# Nanobody design against a Lactobacillales bacteriocin immunity protein

A tyrosine flanked by two lysines marks one side of this helical site on a bacteriocin immunity protein from Lactobacillales. The starting nanobody (VHH) meets it with CDR3, while CDR1 and CDR2 lie along a neighbouring helical stretch. All structures and binding effects here are predicted by a model, and none is an experimental finding.

Target sequence: MYFLKDTKKKEAIREISLLVNYLESRDDKSSGLLDIIDVLKQVYKNLEDAKNPEALLNKLINYIRSVAMQYKIHFPSKEEKLIIDLEVLGQRAGLNGRYMADFSDKSQFYSLLENIPRHN

Starting nanobody: EVQLVESGGGLVQAGGSLGLSCSASGLDFELYRMGWYRQAPGKQREFVARINLVDTTKYADTVKGRFTISRDNAKNTVYLQMNSLKPEDTAVYYCSSEDIIGERYWGQGTLVTVSS

Predicted starting complex, target first:
């Protein structure tokens, strides 16, 4: 099992935090954007204790890209840089087998005991 | 141990100005949204201003145009510049910090008294 180093976890947490703050600062937020924000917060909460943080980051980035395509969400250069940095952190050994799954399934980030927020 | 320490409170005449600061330690300051709340005697604590990680600000309607929040990540410090002060601004002012999932810390407060 391959693990993300503590310094890389701290970098991912910082980048997720900045990205959430950029997205929350927008005046107009579609339901897709609100779902992306929810998932970013959920990953932030779980990343420190994740057994495979690289896999979690890869799932996060696939979710973001899929939902952004579906809702036609554009990311300015500051936000795009953060997403790319997170994508690089998620491409390590536990994530080399890139599965063709439903990347837009919000429930993949929540436990069975958690309520999944709705934005419609 | 997280500590938020406010300073700059005092007595000021109506129409005057006062600058508050809040020094933070024991947290990764740049990951926290910073804010100011206030509590007048006999009233509940109310929101005054906040500034997030990317410098987006929000103000209570009662202070818009008169108060300005800013932050300096290099000094782990958040500021509240208060202009055109009114007696209604008299309160204990509290610094707060909050991350994106709601982990929140409070300072001990600094008293601002605005006299007529």
């Amino acid at each position: 099992m391959y693990f993300l180093k503590d310094t890389k976890k701290k970098e991912a947490i910082r980048e997720i935090s900045l990205l959430v703050n950029y997205l929350e600062s927008r005046d107009d937020k579609s339901s897709g954007l609100l779902d992306i924000i929810d998932v970013l917060k959920q990953v932030y909460k779980n990343l420190e204790d994740a057994k495979n943080p690289e896999a979690l980051l890869n799932k996060l980035i696939n979710y973001i890209r899929s939902v952004a395509m579906q809702y036609k969400i554009h990311f300015p250069s500051k936000e795009e840089k953060l997403i790319i940095d997170l994508e690089v952190l998620g491409q390590r050994a536990g994530l080399n087998g890139r599965y063709m799954a439903d990347f837009s399934d919000k429930s993949q980030f929540y436990s069975l005991l958690e309520n999944i927020p709705r934005h419609n | 141990e997280v500590q938020l320490v406010e300073s700059g409170g005092g007595l000021v005449q109506a129409g005057g100005s006062l600058g508050l600061s809040c020094s933070a330690s024991g947290l990764d300051f740049e990951l926290y949204r910073m804010g100011w709340y206030r509590q007048a005697p006999g009233k509940q604590r109310e929101f005054v201003a906040r500034i997030n990680l990317v410098d987006t600000t929000k103000y209570a309607d009662t202070v818009k145009g008169r108060f300005t929040i800013s932050r300096d990540n290099a000094k782990n410090t958040v500021y509240l510049q208060m202009n055109s002060l009114k007696p209604e601004d008299t309160a204990v002012y509290y610094c707060s910090s909050e991350d994106i999932i709601g982990e929140r810390y409070w300072g001990q407060g600094t008293l601002v008294t605005v006299s007529s």

Numbering is sequential along each chain and follows no antibody scheme. Swaps are always in the nanobody, and each mutant is built on and compared with the working design, the best so far.

1. The first mutant combines L31I, D99E and I101V. Beforehand, L31 rests on target R14, D99 hydrogen-bonds to target Y44, and I101 lies across target K41, Y44 and K45. Predicted affinity is much lower. The new residues keep those partners and I31 adds target S17, but binder L53 loses its backbone hydrogen bond to target N21 and binder I100 leaves K41. Together, these conservative swaps may shift how the loops sit.

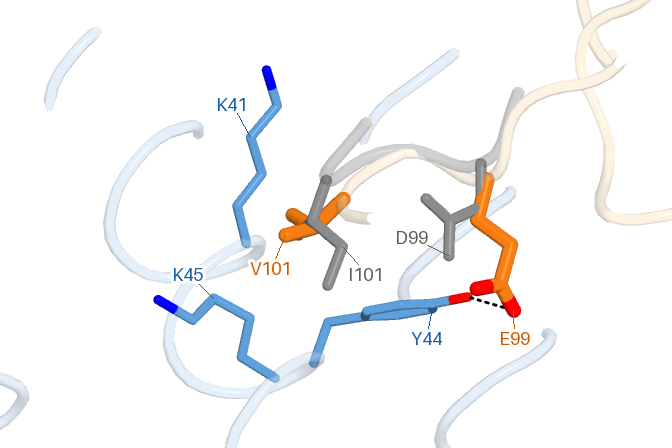
I101V and D99E beside target K41, Y44 and K45, with old side chains gray, new ones orange and target residues blue. The close-ups each come from a single predicted structure, whose polar contacts are dashed; the text follows the consensus of the predictions, so the two can differ.

2. L31H alone replaces the CDR1 leucine lying against target R14. By the model, this mutant is far less likely to bind. H31 hydrogen-bonds to target Y44 instead, while CDR2 loses hydrogen bonds to target N21 and S25. The new polar contact may draw the nanobody out of position.

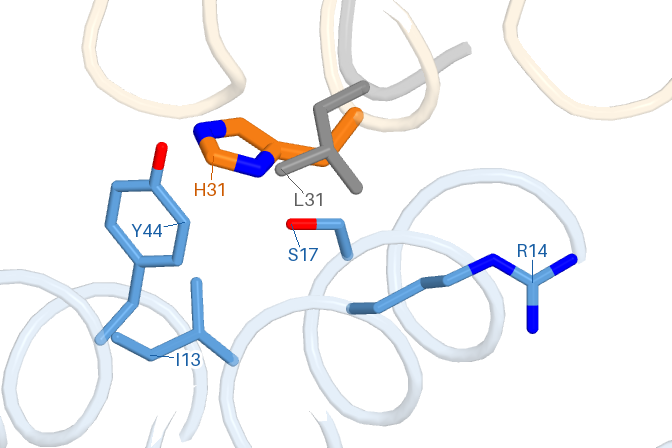
L31H with target I13, R14, S17 and Y44.

3. T56S trims a hydrogen-bond partner of target S25, while I100F and I101F replace the CDR3 isoleucines covering target S17, V20, K41, Y44 and K45. Predicted affinity falls sharply. The model cannot place this mutant reliably, so crowding by the rings is only a guess.

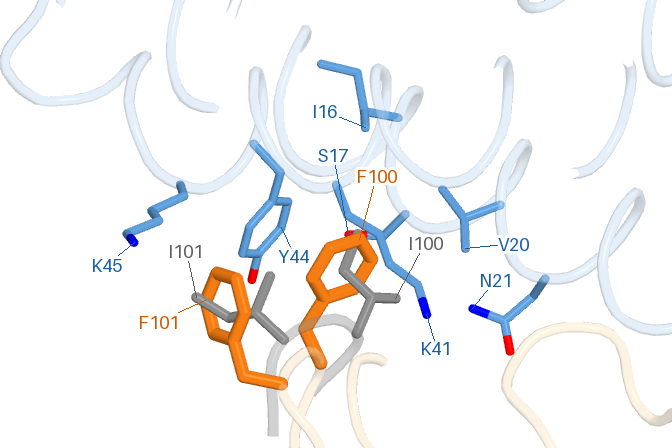
I100F and I101F near target V20, K41, Y44 and K45.

4. E30Y replaces the glutamate paired with target R14, D99M a hydrogen-bond partner of target Y44, and I100W the isoleucine between target V20 and Y44. Binding becomes far less likely in the model. No dependable arrangement emerges; lost charge pairing and the bulk of tryptophan are both plausible causes.

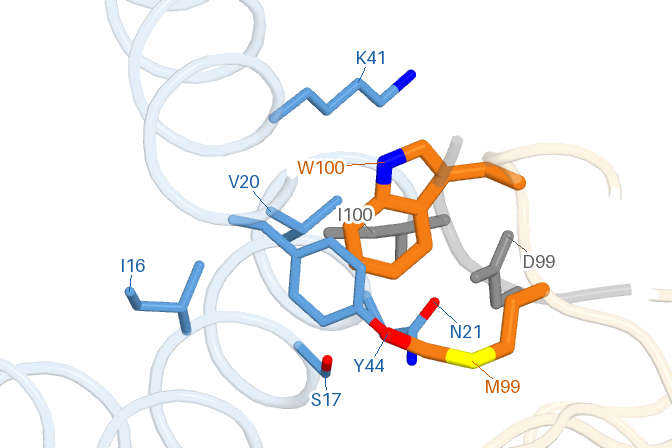
I100W and D99M near target S17, V20, K41 and Y44.

5. E30F and L31K change the residues touching target R14, and L53R changes a CDR2 leucine lying on target S17, L18 and N21. The mutant has much lower predicted affinity. Its contacts are too uncertain to read, though removing an acid and adding positive charges near R14 could be repulsive.

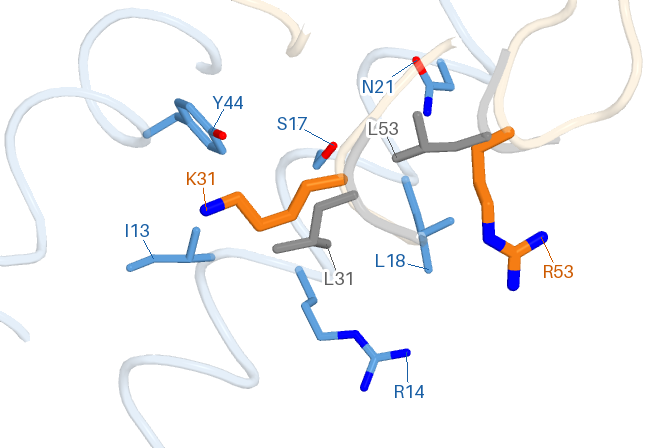
L53R and L31K with target R14, S17, L18 and N21.

6. L53T, D99N and R104Y come together. L53 covers target S17, L18 and N21, D99 bonds to target Y44, and R104 has no lasting contact. Predicted affinity is lower. T53 hydrogen-bonds to N21 but leaves S17 and L18, N99 touches Y44 without bonding, and binder N52 loses its bonds to target N21 and S25. Disruption of CDR2 may outweigh a new salt bridge from binder D28 to target R14.

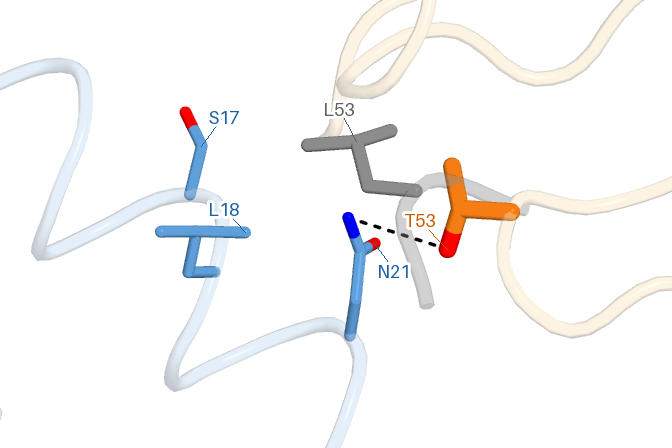
L53T against target S17, L18 and N21.

7. L53I alone moves the side-chain branch of that same leucine over target S17, L18 and N21. Predicted affinity is higher, and this becomes the working design. I53 keeps those neighbours without the backbone hydrogen bond to N21, and binder L31 now reaches target I13. A better seating of CDR1 may account for the gain.

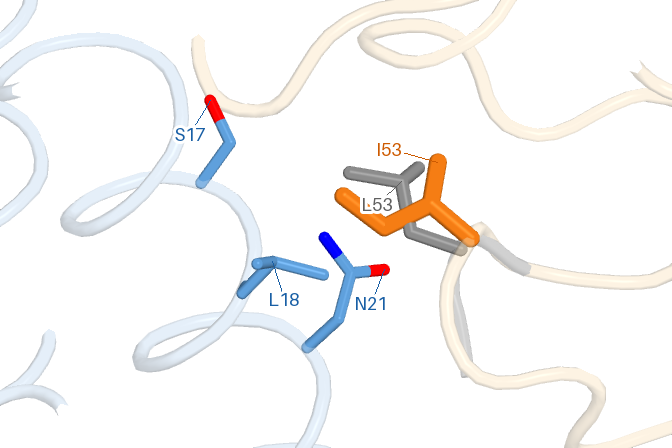
L53I against target S17, L18 and N21.

8. R33I replaces a CDR1 arginine with no regular partner, I53G removes the side chain over target S17, L18 and N21, and T56I removes the hydroxyl bonded to target S25. The model finds binding more likely, so all three swaps carry forward. I33 and G53 only graze the target, I56 rests on S25, and binder N52 redirects its N21 hydrogen bond to that residue's backbone. Glycine may let CDR2 settle differently, but no single swap can be credited.

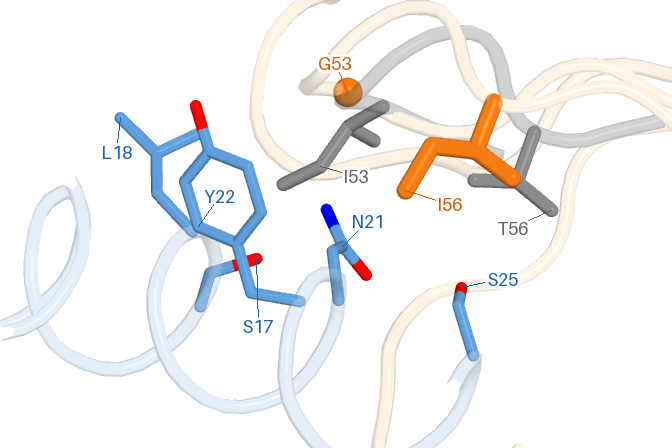
I53G and T56I along target S17, L18, N21, Y22 and S25.

9. L31T puts a smaller, polar residue where leucine touches target I13 and R14. Predicted affinity drops. T31 keeps R14 but exchanges I13 for target S17, suggesting that leucine's nonpolar reach is useful here.

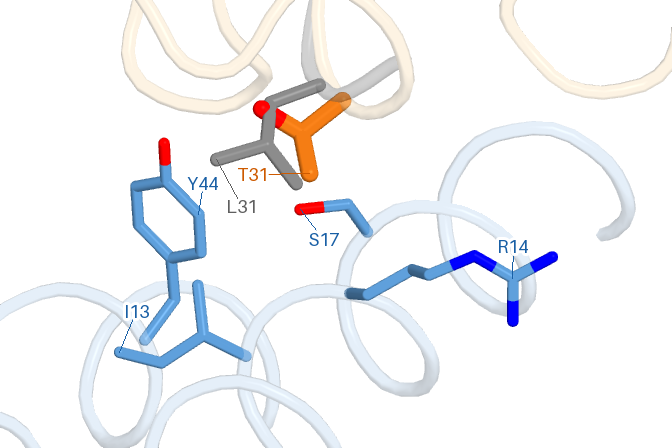
L31T with target I13, R14, S17 and Y44.

10. E30D shortens the acid paired with target R14, V54I enlarges the CDR2 valine against target L18, N21 and Y22, and D99S changes a hydrogen-bond partner of target Y44. This mutant is much less likely to bind, by the model. The salt bridge survives, but I54 leaves L18, S99 makes no bond to Y44, and binder N52 loses its hydrogen bonds. Extra bulk at 54 may displace CDR2, though the swaps are not separated.

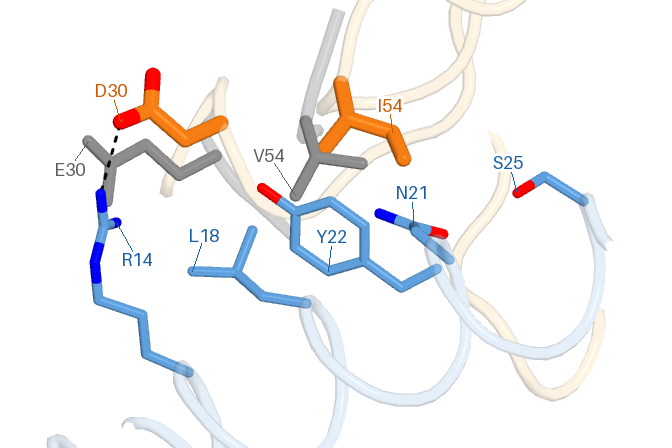
V54I and E30D with target R14, L18, N21 and Y22.

11. N52G removes the CDR2 amide that bonds to target S25 and the backbone of target N21. The loss in predicted affinity is large. G52 holds no stable contact, binder L31 leaves target I13, and binder D99 loses its bond to target Y44. The asparagine probably helps align the whole interface.

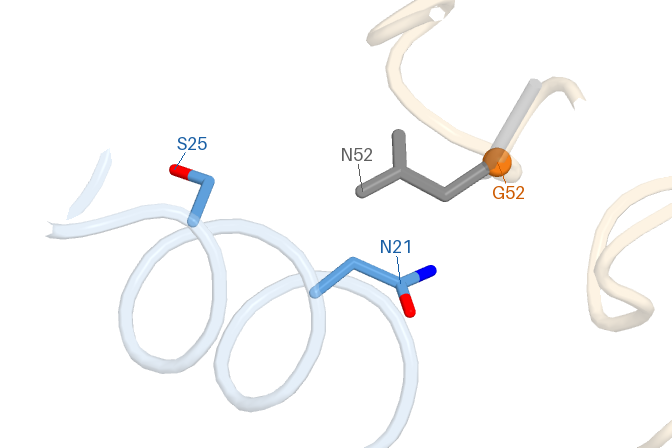
N52G beside target N21 and S25.

12. I33S, I56Y and D99N alter residues that respectively skim target N21, rest on target S25 and hydrogen-bond to target Y44. Predicted affinity rises, and the working design takes all three. Y56 spans target Y22 as well as S25, while S33 and N99 make only glancing contact. The added aromatic contact is a plausible reason, although shedding a charge at 99 or a greasy side chain at 33 could contribute.

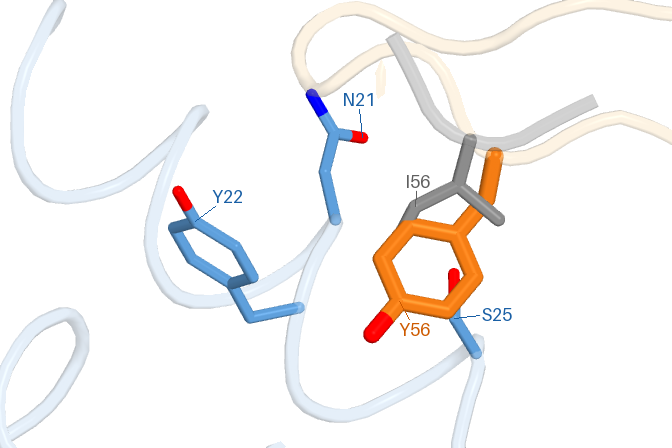
I56Y beside target N21, Y22 and S25.

13. V54I, I100V and I101L reshape nonpolar residues: V54 sits on target L18, N21 and Y22, and the isoleucines share target K41 and Y44. Modelled affinity is far lower. I54 again leaves L18, binder N52 again loses its bond to the N21 backbone, and V100 falls short of K41, while L101 keeps its neighbours. Exact shape seems to matter even among similar side chains.

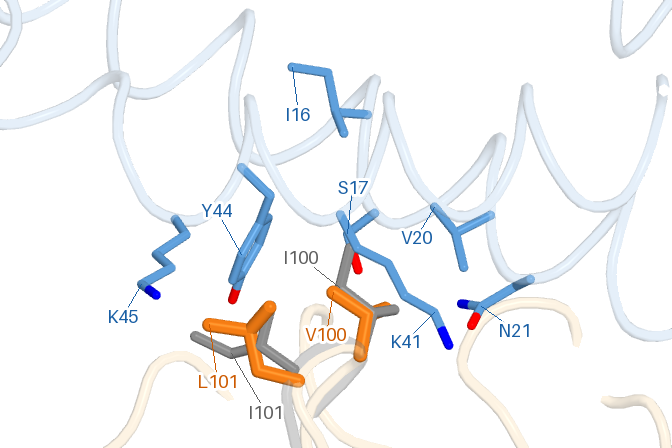
I100V and I101L near target V20, K41, Y44 and K45.

14. E30S and L31G cut back the side chains covering target I13 and R14, and I101F puts a ring where isoleucine meets target K41, Y44 and K45. The model makes binding much less likely. F101 retains those partners, but the R14 salt bridge disappears, S30 and G31 merely brush the helix, and binder N52 loses its bond to the target backbone. The weakened CDR1 contact is the likeliest cause.

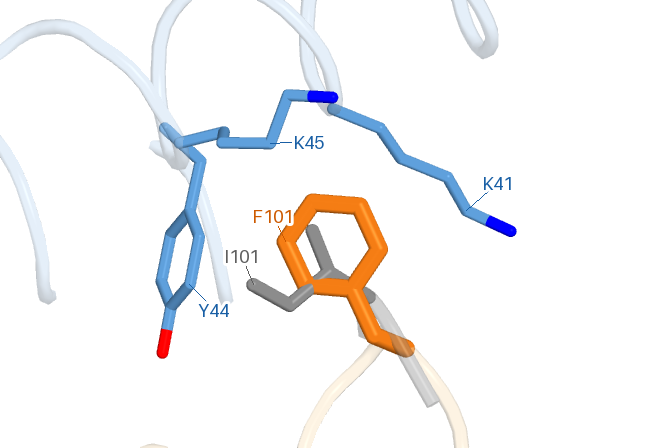
I101F against target K41, Y44 and K45.

15. V54K brings a charge to the position on target L18, N21 and Y22. With it, N99Y replaces a light contact with target Y44, and I100Y replaces the isoleucine between target V20 and Y44. Predicted affinity drops steeply. No trustworthy complex results, so there are no contacts to explain it; these side chains may simply be too large or polar.

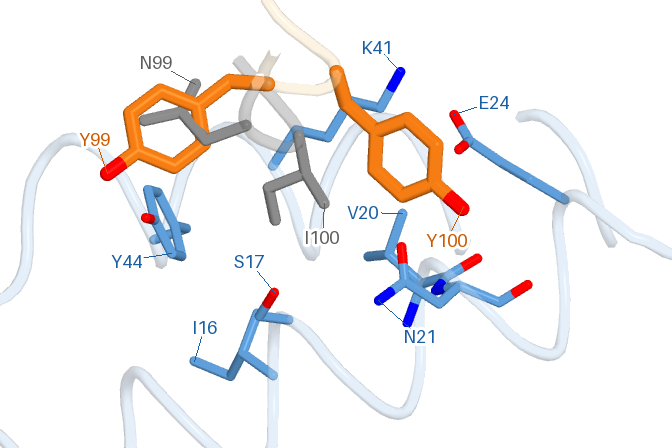
I100Y and N99Y, laid onto the earlier design's pose, near target V20, E24, K41 and Y44.

16. Y56L removes the ring on target Y22 and S25, while I100L and I101A change the CDR3 pair around target K41 and Y44. The result is much lower predicted affinity. L100 keeps the isoleucine's partners, but L56 loses Y22 and A101 loses K41. Thinner coverage in both loops probably contributes.

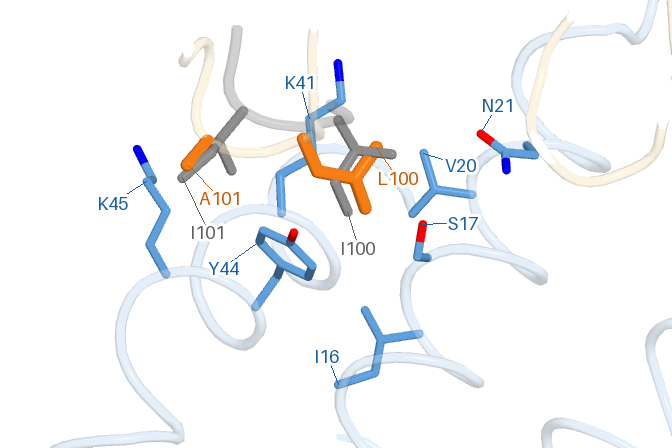
I100L and I101A near target V20, K41, Y44 and K45.

17. I101W alone enlarges the residue lying across target K41, Y44 and K45. By the model, the mutant is less likely to bind. W101 keeps these neighbours and adds target Q42, and binder N99 gains a hydrogen bond to Y44, so the contacts do not explain the decline.

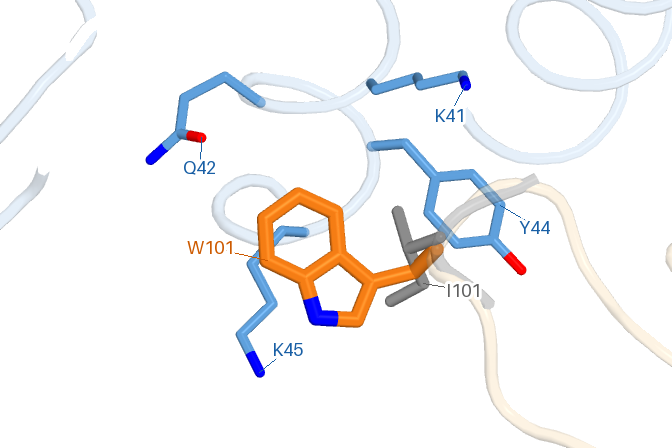
I101W against target K41, Q42, Y44 and K45.

18. G53L restores leucine where glycine skims target L18 and N21, Y56I replaces the ring on target Y22 and S25, and I101T changes the residue over target K41, Y44 and K45. Predicted affinity is lower. L53 recovers its original contacts, but I56 loses Y22 and T101 loses K41. The same losses appear in mutant 16, which suggests that these contacts matter.

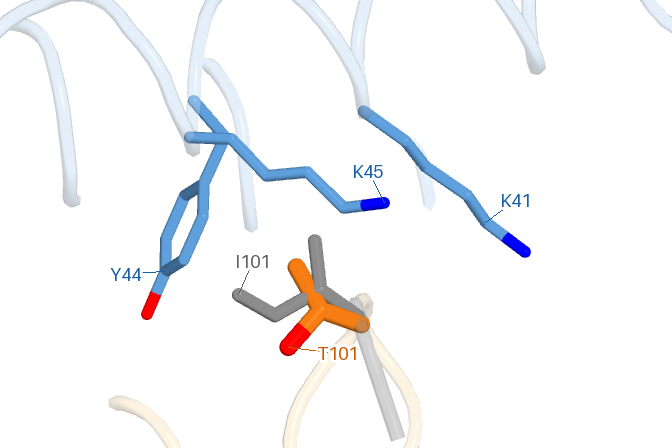
I101T against target K41, Y44 and K45.

The best design overall is mutant 12. It differs from the start by R33S, L53G, T56Y and D99N, its predicted affinity is much higher, and the model is confident of its interface.

Final nanobody: EVQLVESGGGLVQAGGSLGLSCSASGLDFELYSMGWYRQAPGKQREFVARINGVDYTKYADTVKGRFTISRDNAKNTVYLQMNSLKPEDTAVYYCSSENIIGERYWGQGTLVTVSS

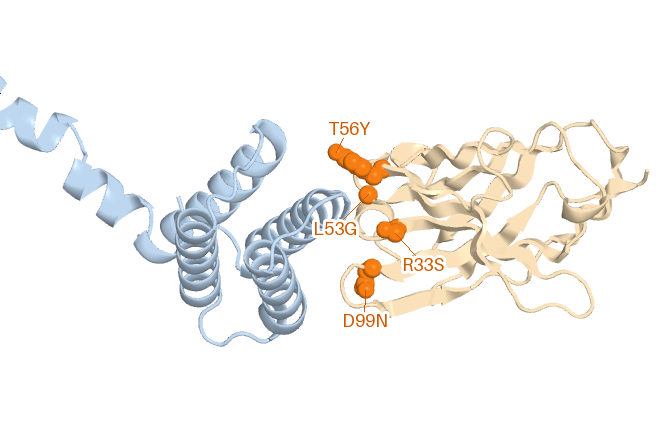
The whole final complex, with the target pale blue, the nanobody pale orange and side chains that differ from the start as orange spheres.

The predictions favor a binder with closely fitted nonpolar side chains around a polar anchor. That anchor is N52, whose amide bonds to target S25 and the backbone of target N21. Beside it, they favor a compact V54 against target L18, N21 and Y22, and an aromatic Y56 over Y22 and S25, although both preferences come from combined swaps. Position 53 does better with isoleucine than leucine and accepts glycine, while positions 33 and 99 need little contact.

In CDR1, the model favors leucine at 31 against target I13 and R14 and, less certainly, glutamate at 30 to pair with R14. In CDR3, it favors isoleucines at 100 and 101, covering target V20, Y44 and the flanking lysines. Every mutant that alters this pair has lower predicted affinity, though only I101W is tested alone.

The predictions argue against aromatic bulk or shortened side chains at 100 and 101, polar residues at 31, larger residues at 54 and removal of the amide at 52. A new hydrogen bond or a wider footprint does not by itself raise predicted affinity at this site.